Engineer: The target is an AlpA family phage regulatory protein from Cobetia.

Target sequence: MSDTAQALHSEHELRFITTNELIEKTSLSRSKLYKLRNEDPNFPKPIKLGREELRTCQIRWVESEIDQWMTQRMATRG

Starting antibody Fv, with heavy chain (HC) and light chain (LC) each numbered sequentially: VH: EVQLVESGGGLVQPGGSLRLSCAASGFTFSSYWMSWVRQAPGKGLEWVANITSRTNTTYYLDSLKGRFTISRDNAKNSLYLQMNSLRAEDTAVYYCAREPTDTNVKDSPWGQGTLVTVSS VL: DIQMTQSPSSLSASVGDRVTITCRASQGIDYALAWYQQKPGKAPKLLLYAAEVLQSGVPSRFSGSGSGTDFTLTISSLQPEDFATYYCQQQFDYPYTFGQGTKVEIK

Modelled complex:
Amino acid sequence: MSDTAQALHSEHELRFITTNELIEKTSLSRSKLYKLRNEDPNFPKPIKLGREELRTCQIRWVESEIDQWMTQRMATRG
Amino acid sequence: EVQLVESGGGLVQPGGSLRLSCAASGFTFSSYWMSWVRQAPGKGLEWVANITSRTNTTYYLDSLKGRFTISRDNAKNSLYLQMNSLRAEDTAVYYCAREPTDTNVKDSPWGQGTLVTVSS
Amino acid sequence: DIQMTQSPSSLSASVGDRVTITCRASQGIDYALAWYQQKPGKAPKLLLYAAEVLQSGVPSRFSGSGSGTDFTLTISSLQPEDFATYYCQQQFDYPYTFGQGTKVEIK
Repeated sequence: MSDTAQALHSEHELRFITTNELIEKTSLSRSKLYKLRNEDPNFPKPIKLGREELRTCQIRWVESEIDQWMTQRMATRG
Repeated sequence: EVQLVESGGGLVQPGGSLRLSCAASGFTFSSYWMSWVRQAPGKGLEWVANITSRTNTTYYLDSLKGRFTISRDNAKNSLYLQMNSLRAEDTAVYYCAREPTDTNVKDSPWGQGTLVTVSS
Repeated sequence: DIQMTQSPSSLSASVGDRVTITCRASQGIDYALAWYQQKPGKAPKLLLYAAEVLQSGVPSRFSGSGSGTDFTLTISSLQPEDFATYYCQQQFDYPYTFGQGTKVEIK
């Protein structure tokens, strides 16, 4: 029996995804994602890579946080 | 070194068809969204279509839907544009371009273009 | 669709002049704006991205500013090789529309 395999499975592989990958995953346009970042307090915040003060600071999203947000939206559908 | 080389342009009659190709090198082609941009002689730039990297989802300029089809072959590092029912207003240089993965940090390499002339 | 309006459509200037080109978006695009230079018979060349960041190899006389809807490209001291057509492009949402272009000609 493998405790390591069970732990990796239950954690759901940690993944940072790009904004393009987020658009593909959610089927939301860039402009709609921009609105969500500003208007939905439950929408995940991006991870900044590098010097955070620069406009060119790359960002990533934690995929599991996006999955949780999508699950919350499913629970509130009418 | 990133390179994009378009081919397949030429003279075609109205109502005809052409298939443009773009050969990519110097980067991991399968990781990038790709697009076509065109420029009619003496006119400005016009975005045509793009295709995503994982799901091959496509987006088109509304006026071109149903006539143009963008596709890719990641094994051949190639991007394609199938153009059907061509009209005189489709006469343009067609550029292949790599799309940015993040709007904050990205060059946007373009090929040198291939000329399509639609004329009887 | 996000419309991009450039001003002016053309201008004449002398070597050494300061040149300013503006670009207005029909809705907010944050910083998602690129500037391109195009010479006759050539593909467009990226000058700036994220509205103000110079692409590698672009001379420091080029600068950009703006966010939201109003953007500016400035050439601080025009050189002979700068006579070209300049385009802005929004990279915020599809279709990634371009401005109509600004032709900069030698006086």

Analyst: All structures, and all verdicts on whether a mutation helps binding, are computed rather than measured.

Engineer: What does HC S53A with LC D30Y/D93E do?

Analyst: The starting Fv has no reliable pose, so the old contacts are unknown. Predicted affinity is higher, and this becomes the incumbent. The HC A53 backbone hydrogen-bonds to target E24. LC Y30 lies against target Y34, K35 and N38 and bonds to E39, while LC E93 grazes target S31. The tyrosine plausibly gives that helix a broad surface to rest on, but the three mutations share the credit.

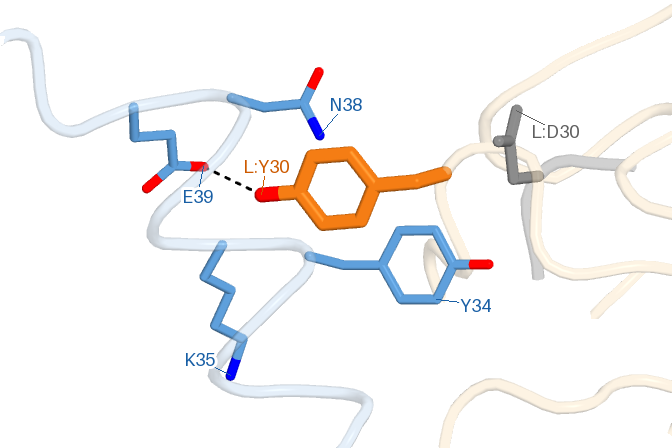
LC D30Y beside target Y34, K35, N38 and E39, with the old side chain gray, the new one orange and target residues blue. Only one of the repeated predictions is pictured each time, with dashes for its possible hydrogen bonds; only those that persist from model to model count as bonds in the text.

Engineer: How about HC T101D, in CDR-H3?

Analyst: The threonine only brushes target N20. The mutation is expected to enhance affinity and is kept. Aspartate sits more fully against N20, and LC Y31 gains contact with target R37. A short carboxylate may suit this polar start of a helix.

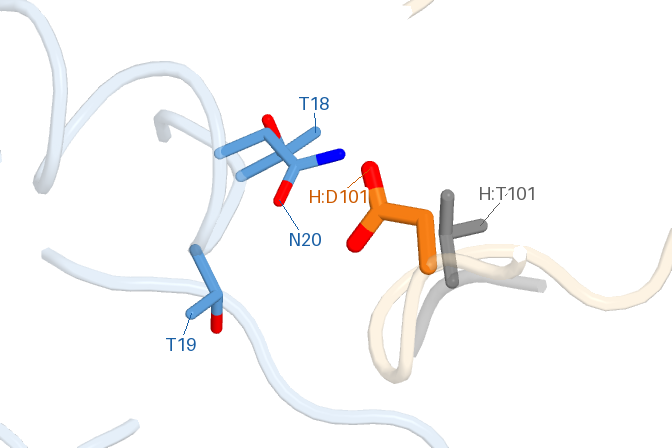
HC T101D with target T18, T19 and N20.

Engineer: And HC W33D, in CDR-H1?

Analyst: The tryptophan covers target N20, I23 and E24 and hydrogen-bonds to E24. Predicted binding is far weaker, with no credible pose, so tryptophan stays. Aspartate probably leaves that surface uncovered and puts a negative charge beside the glutamate.

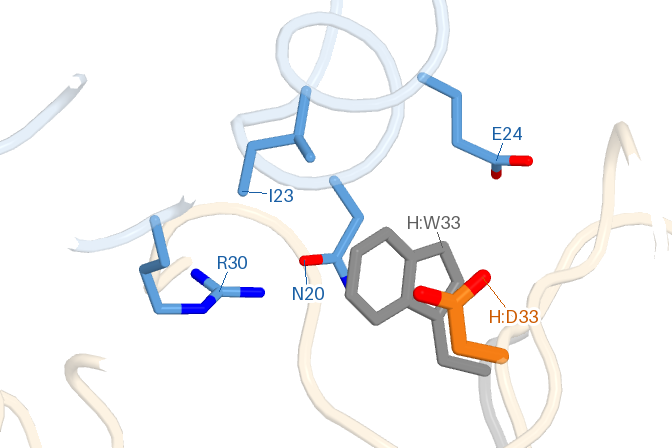
HC W33D laid onto the earlier pose, near target N20, I23, E24 and R30.

Engineer: What happens with HC D102G?

Analyst: This aspartate hydrogen-bonds to target T19 and rests against T19 and I59. Glycine is predicted to destabilize the complex and is dropped. It makes no lasting contact, and other contacts vanish too: HC D101 with target N20, HC T103 with target R60, and LC Y31 with target R37. The aspartate seems to anchor the loop.

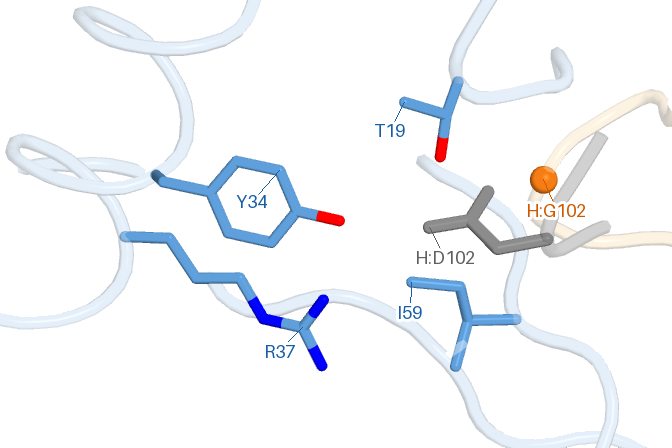
HC D102G with target T19, Y34, R37 and I59.

Engineer: What about HC D101R?

Analyst: The aspartate lies against target N20. Predicted affinity is much lower, and the incumbent stands. No dependable pose emerges. A long, positive side chain may fit poorly where a short acid sat, particularly with target R60 nearby.

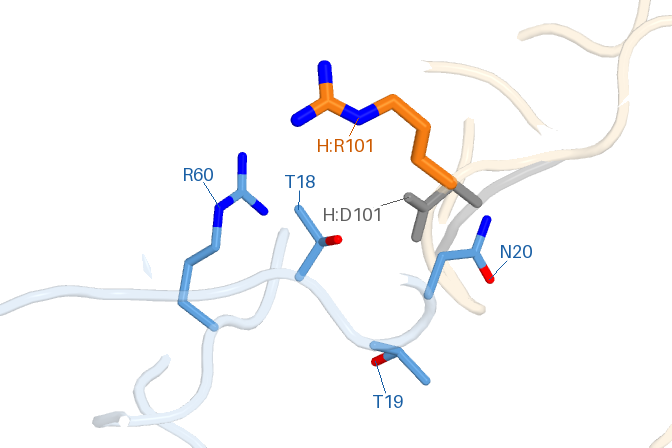
HC D101R with target T18, T19, N20 and R60.

Engineer: How does LC E93Y fare, in CDR-L3?

Analyst: The glutamate has only a glancing contact with target S31. The mutation is expected to reduce affinity and is discarded. Tyrosine presses against S31 and bonds to target K35, but LC F92 loses its backbone-to-backbone hydrogen bond with S31. The ring may shift the loop, and the loss of an acid near K35 could also count.

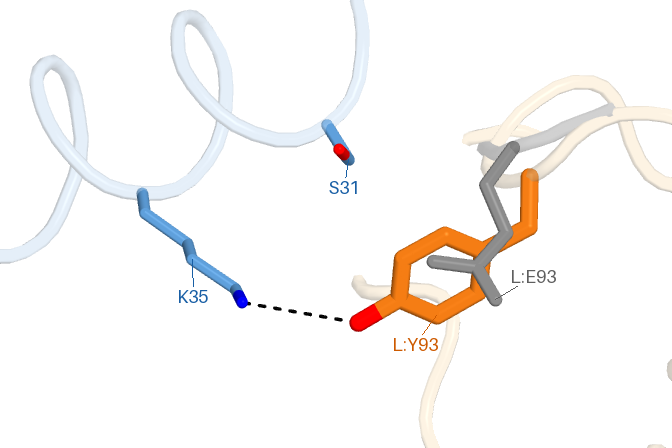
LC E93Y with target S31 and K35.

Engineer: And HC T55N, in CDR-H2?

Analyst: Threonine hydrogen-bonds to target E24 through both backbone and side chain. Predicted binding is weaker, so it stays. Asparagine retains only the backbone bond. HC T52 also loses its bond to E24, as does LC S60 to target R55. The hydroxyl likely helps organize a cluster of donors around the glutamate.

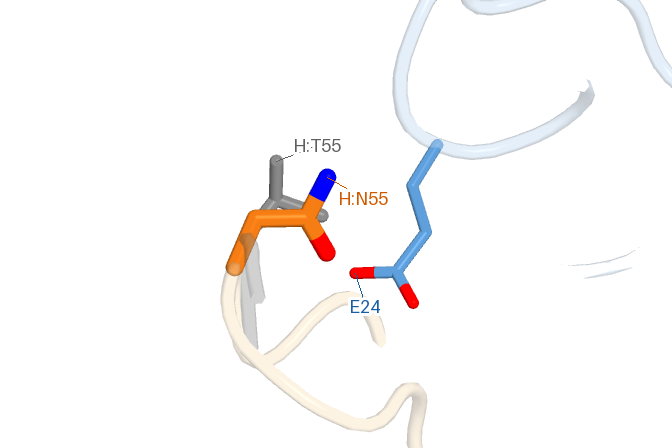
HC T55N with target E24.

Engineer: The next trial is LC L54H/Q91Y.

Analyst: LC L54 contacts target R55 and T56, with a bond between its backbone and that of R55. LC Q91 skims target R30 and Y34. The pair is predicted to stabilize the complex and joins the incumbent. LC H54 keeps the R55 contacts but not T56, while LC Y91 lies against R30 and bonds to it through its backbone. HC D101 gains bonds to target T18 and the N20 backbone. Against that, LC Y30 loses target K35 and E39, and LC Y96 loses a bond to R30. An aromatic ring against arginine is a plausible benefit, though neither mutation is tested alone.

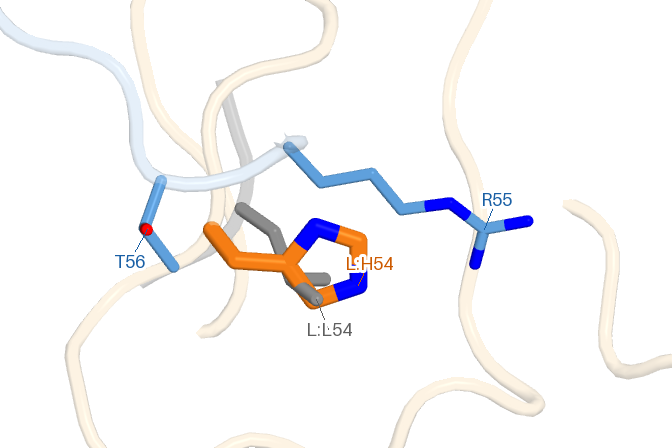
LC L54H with target R55 and T56.

Engineer: What does HC P100R/D101Y/D102G do?

Analyst: HC P100 grazes target N20. HC D101 bonds to target T18 and N20, and HC D102 bonds to target T19 and R60 while touching I59. Predicted affinity falls sharply, and none of these is kept. The variant has no reliable pose. Removing both aspartates probably dismantles the loop's hydrogen bonding, and replacing the proline may loosen its shape.

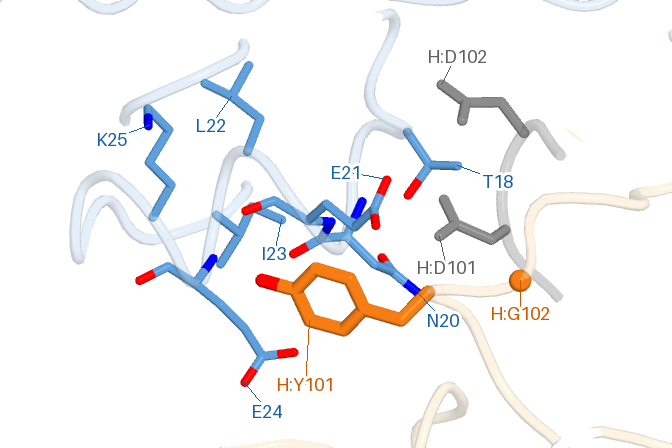
HC D101Y/D102G laid onto the earlier pose, beside target T18 and N20 through K25.

Engineer: What about HC N56G?

Analyst: The asparagine has no consistent contact with the target. Predicted affinity is essentially unchanged, and the incumbent remains. Glycine just brushes target E24, so this side chain appears to contribute little.

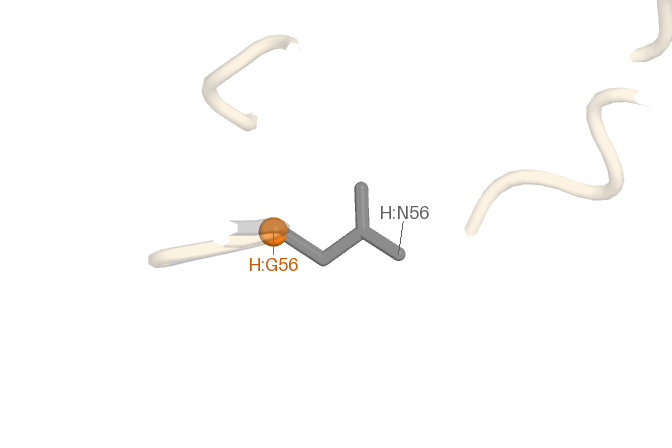
HC N56G, with no target residue close enough to be drawn.

Engineer: And HC A53M with LC Y91V/F92Y?

Analyst: HC A53 bonds to target E24 through its backbone, LC Y91 engages target R30, and LC F92 rests on target S31 and Y34. The set is expected to reduce affinity and is left behind. HC M53 adds contact with target E21 and LC Y92 adds a backbone bond to S31, but LC V91 hardly reaches R30. CDR-H3 contacts shift too: HC T103 gains target I59 and a bond to R60, while HC D102 loses bonds to R60 and the T19 backbone, and HC D101 packs less against target T18. Losing the ring at R30 may be responsible, but the effects cannot be separated.

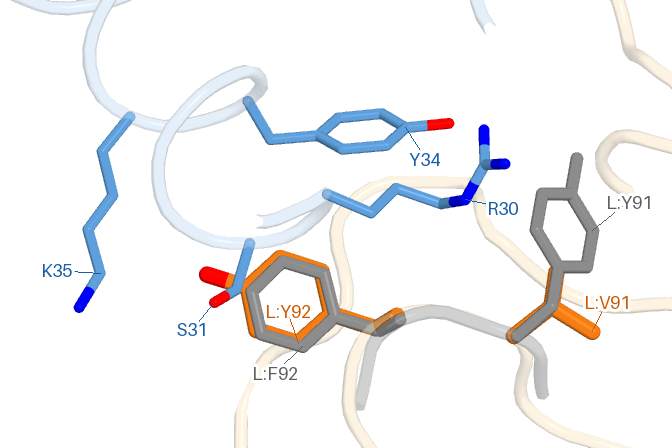
LC Y91V/F92Y with target R30, S31, Y34 and K35.

Engineer: How about HC D101T with LC Y30K?

Analyst: HC D101 bonds to target T18 and N20, and LC Y30 lies against target Y34 and N38. Predicted binding is much weaker, with no trustworthy pose, so both stay. Threonine may forfeit the aspartate's bonds, while lysine puts positive charge near target K35 and R37. An earlier design held a pose with HC T101, which casts suspicion on the lysine without proving it responsible.

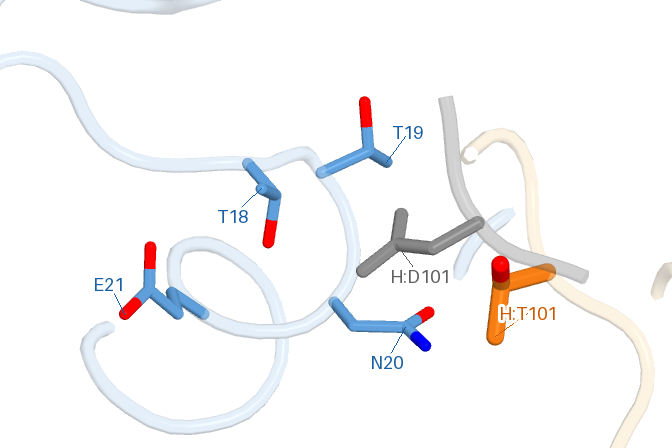
HC D101T with target T18, T19, N20 and E21.

Engineer: What happens with HC W33R and LC Y31F?

Analyst: HC W33 spans target N20, I23 and E24. LC Y31 touches target Y34 and hydrogen-bonds to R37. The pair is predicted to destabilize the complex severely and is rejected. No convincing pose remains. Arginine could pair with E24 but, like aspartate, probably cannot replace the indole's flat surface. Phenylalanine also lacks a hydroxyl for R37, so either mutation may contribute.

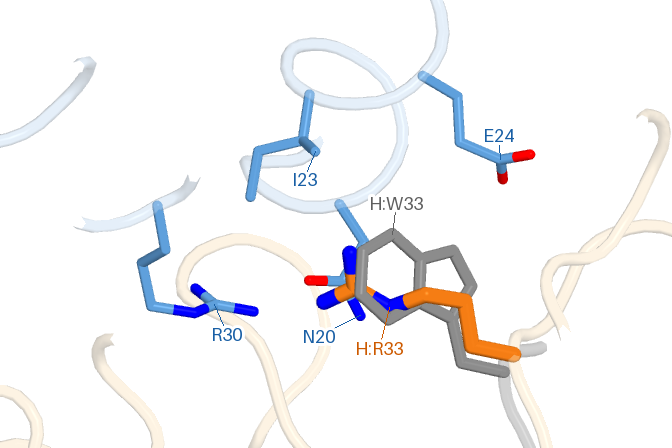
HC W33R laid onto the earlier pose, near target N20, I23, E24 and R30.

Engineer: And LC E52M/F92L?

Analyst: LC E52 skims target R55, and LC F92 contacts target S31 and Y34. Predicted affinity is higher, and both are carried forward. LC M52 still only skims R55, whereas LC L92 keeps S31 and Y34 and adds target R30. The HC P100 backbone gains a bond to target N20. Leucine may fit this helix more snugly, though methionine's share is unknown.

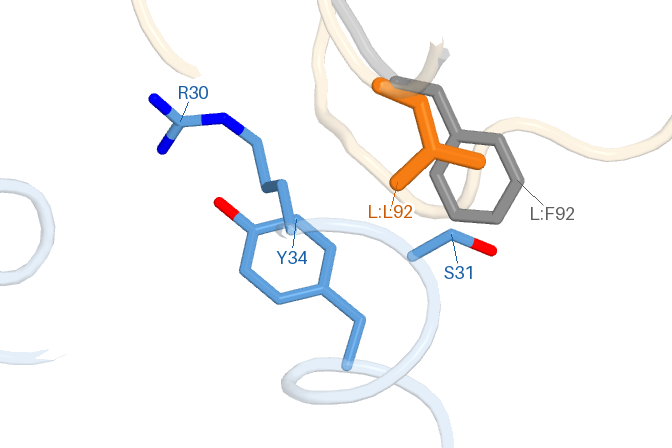
LC F92L with target R30, S31 and Y34.

Engineer: What does HC T103K/V105E do?

Analyst: HC T103 sits against target T18 and R60, and HC V105 grazes target Q58. Predicted binding is about the same, so the incumbent holds. Lysine keeps only T18, and glutamate makes no persistent contact. These side-chain contacts may be minor, or the two effects may cancel.

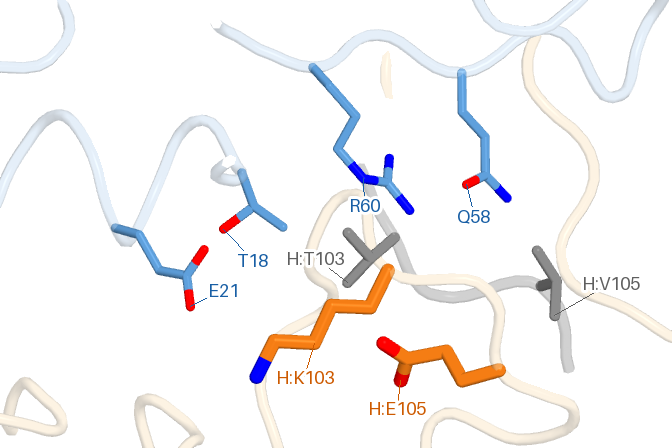
HC T103K/V105E with target T18, E21, Q58 and R60.

Engineer: Which design is best overall?

Analyst: The one carrying HC S53A/T101D and LC D30Y/E52M/L54H/Q91Y/F92L/D93E. Its predicted binding is far stronger than at the start, with moderate confidence in the modelled interface.

Final sequence: VH: EVQLVESGGGLVQPGGSLRLSCAASGFTFSSYWMSWVRQAPGKGLEWVANITARTNTTYYLDSLKGRFTISRDNAKNSLYLQMNSLRAEDTAVYYCAREPDDTNVKDSPWGQGTLVTVSS VL: DIQMTQSPSSLSASVGDRVTITCRASQGIYYALAWYQQKPGKAPKLLLYAAMVHQSGVPSRFSGSGSGTDFTLTISSLQPEDFATYYCQQYLEYPYTFGQGTKVEIK

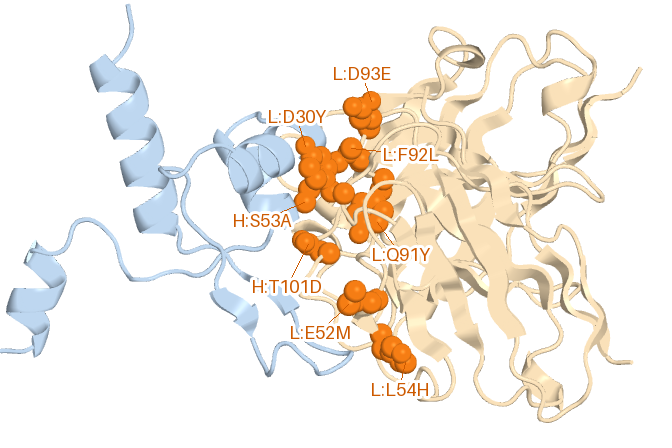
The final complex, with the target pale blue, the binder pale orange and side chains that differ from the start as orange spheres.

Engineer: What does this target want from a binder?

Analyst: The predictions favor tryptophan at HC 33 over target N20, I23 and E24, with CDR-H2 backbone donors and the hydroxyls of HC T52 and T55 gathered around E24. They favor aspartates at HC 101 and 102, bonding to target T18, T19 and N20. These heavy-chain preferences have the most direct support.

With less certainty, they favor tyrosines at LC 30, 31 and 91 and leucine at LC 92 along the target helix from R30 to N38, and backbone bonds from LC H54 and S60 to target R55. HC 56, 103 and 105 look tolerant.

They disfavor charged residues at HC 33, arginine at HC 101, glycine at HC 102, asparagine at HC 55 and tyrosine at LC 93, where added contacts appear to cost an existing backbone bond.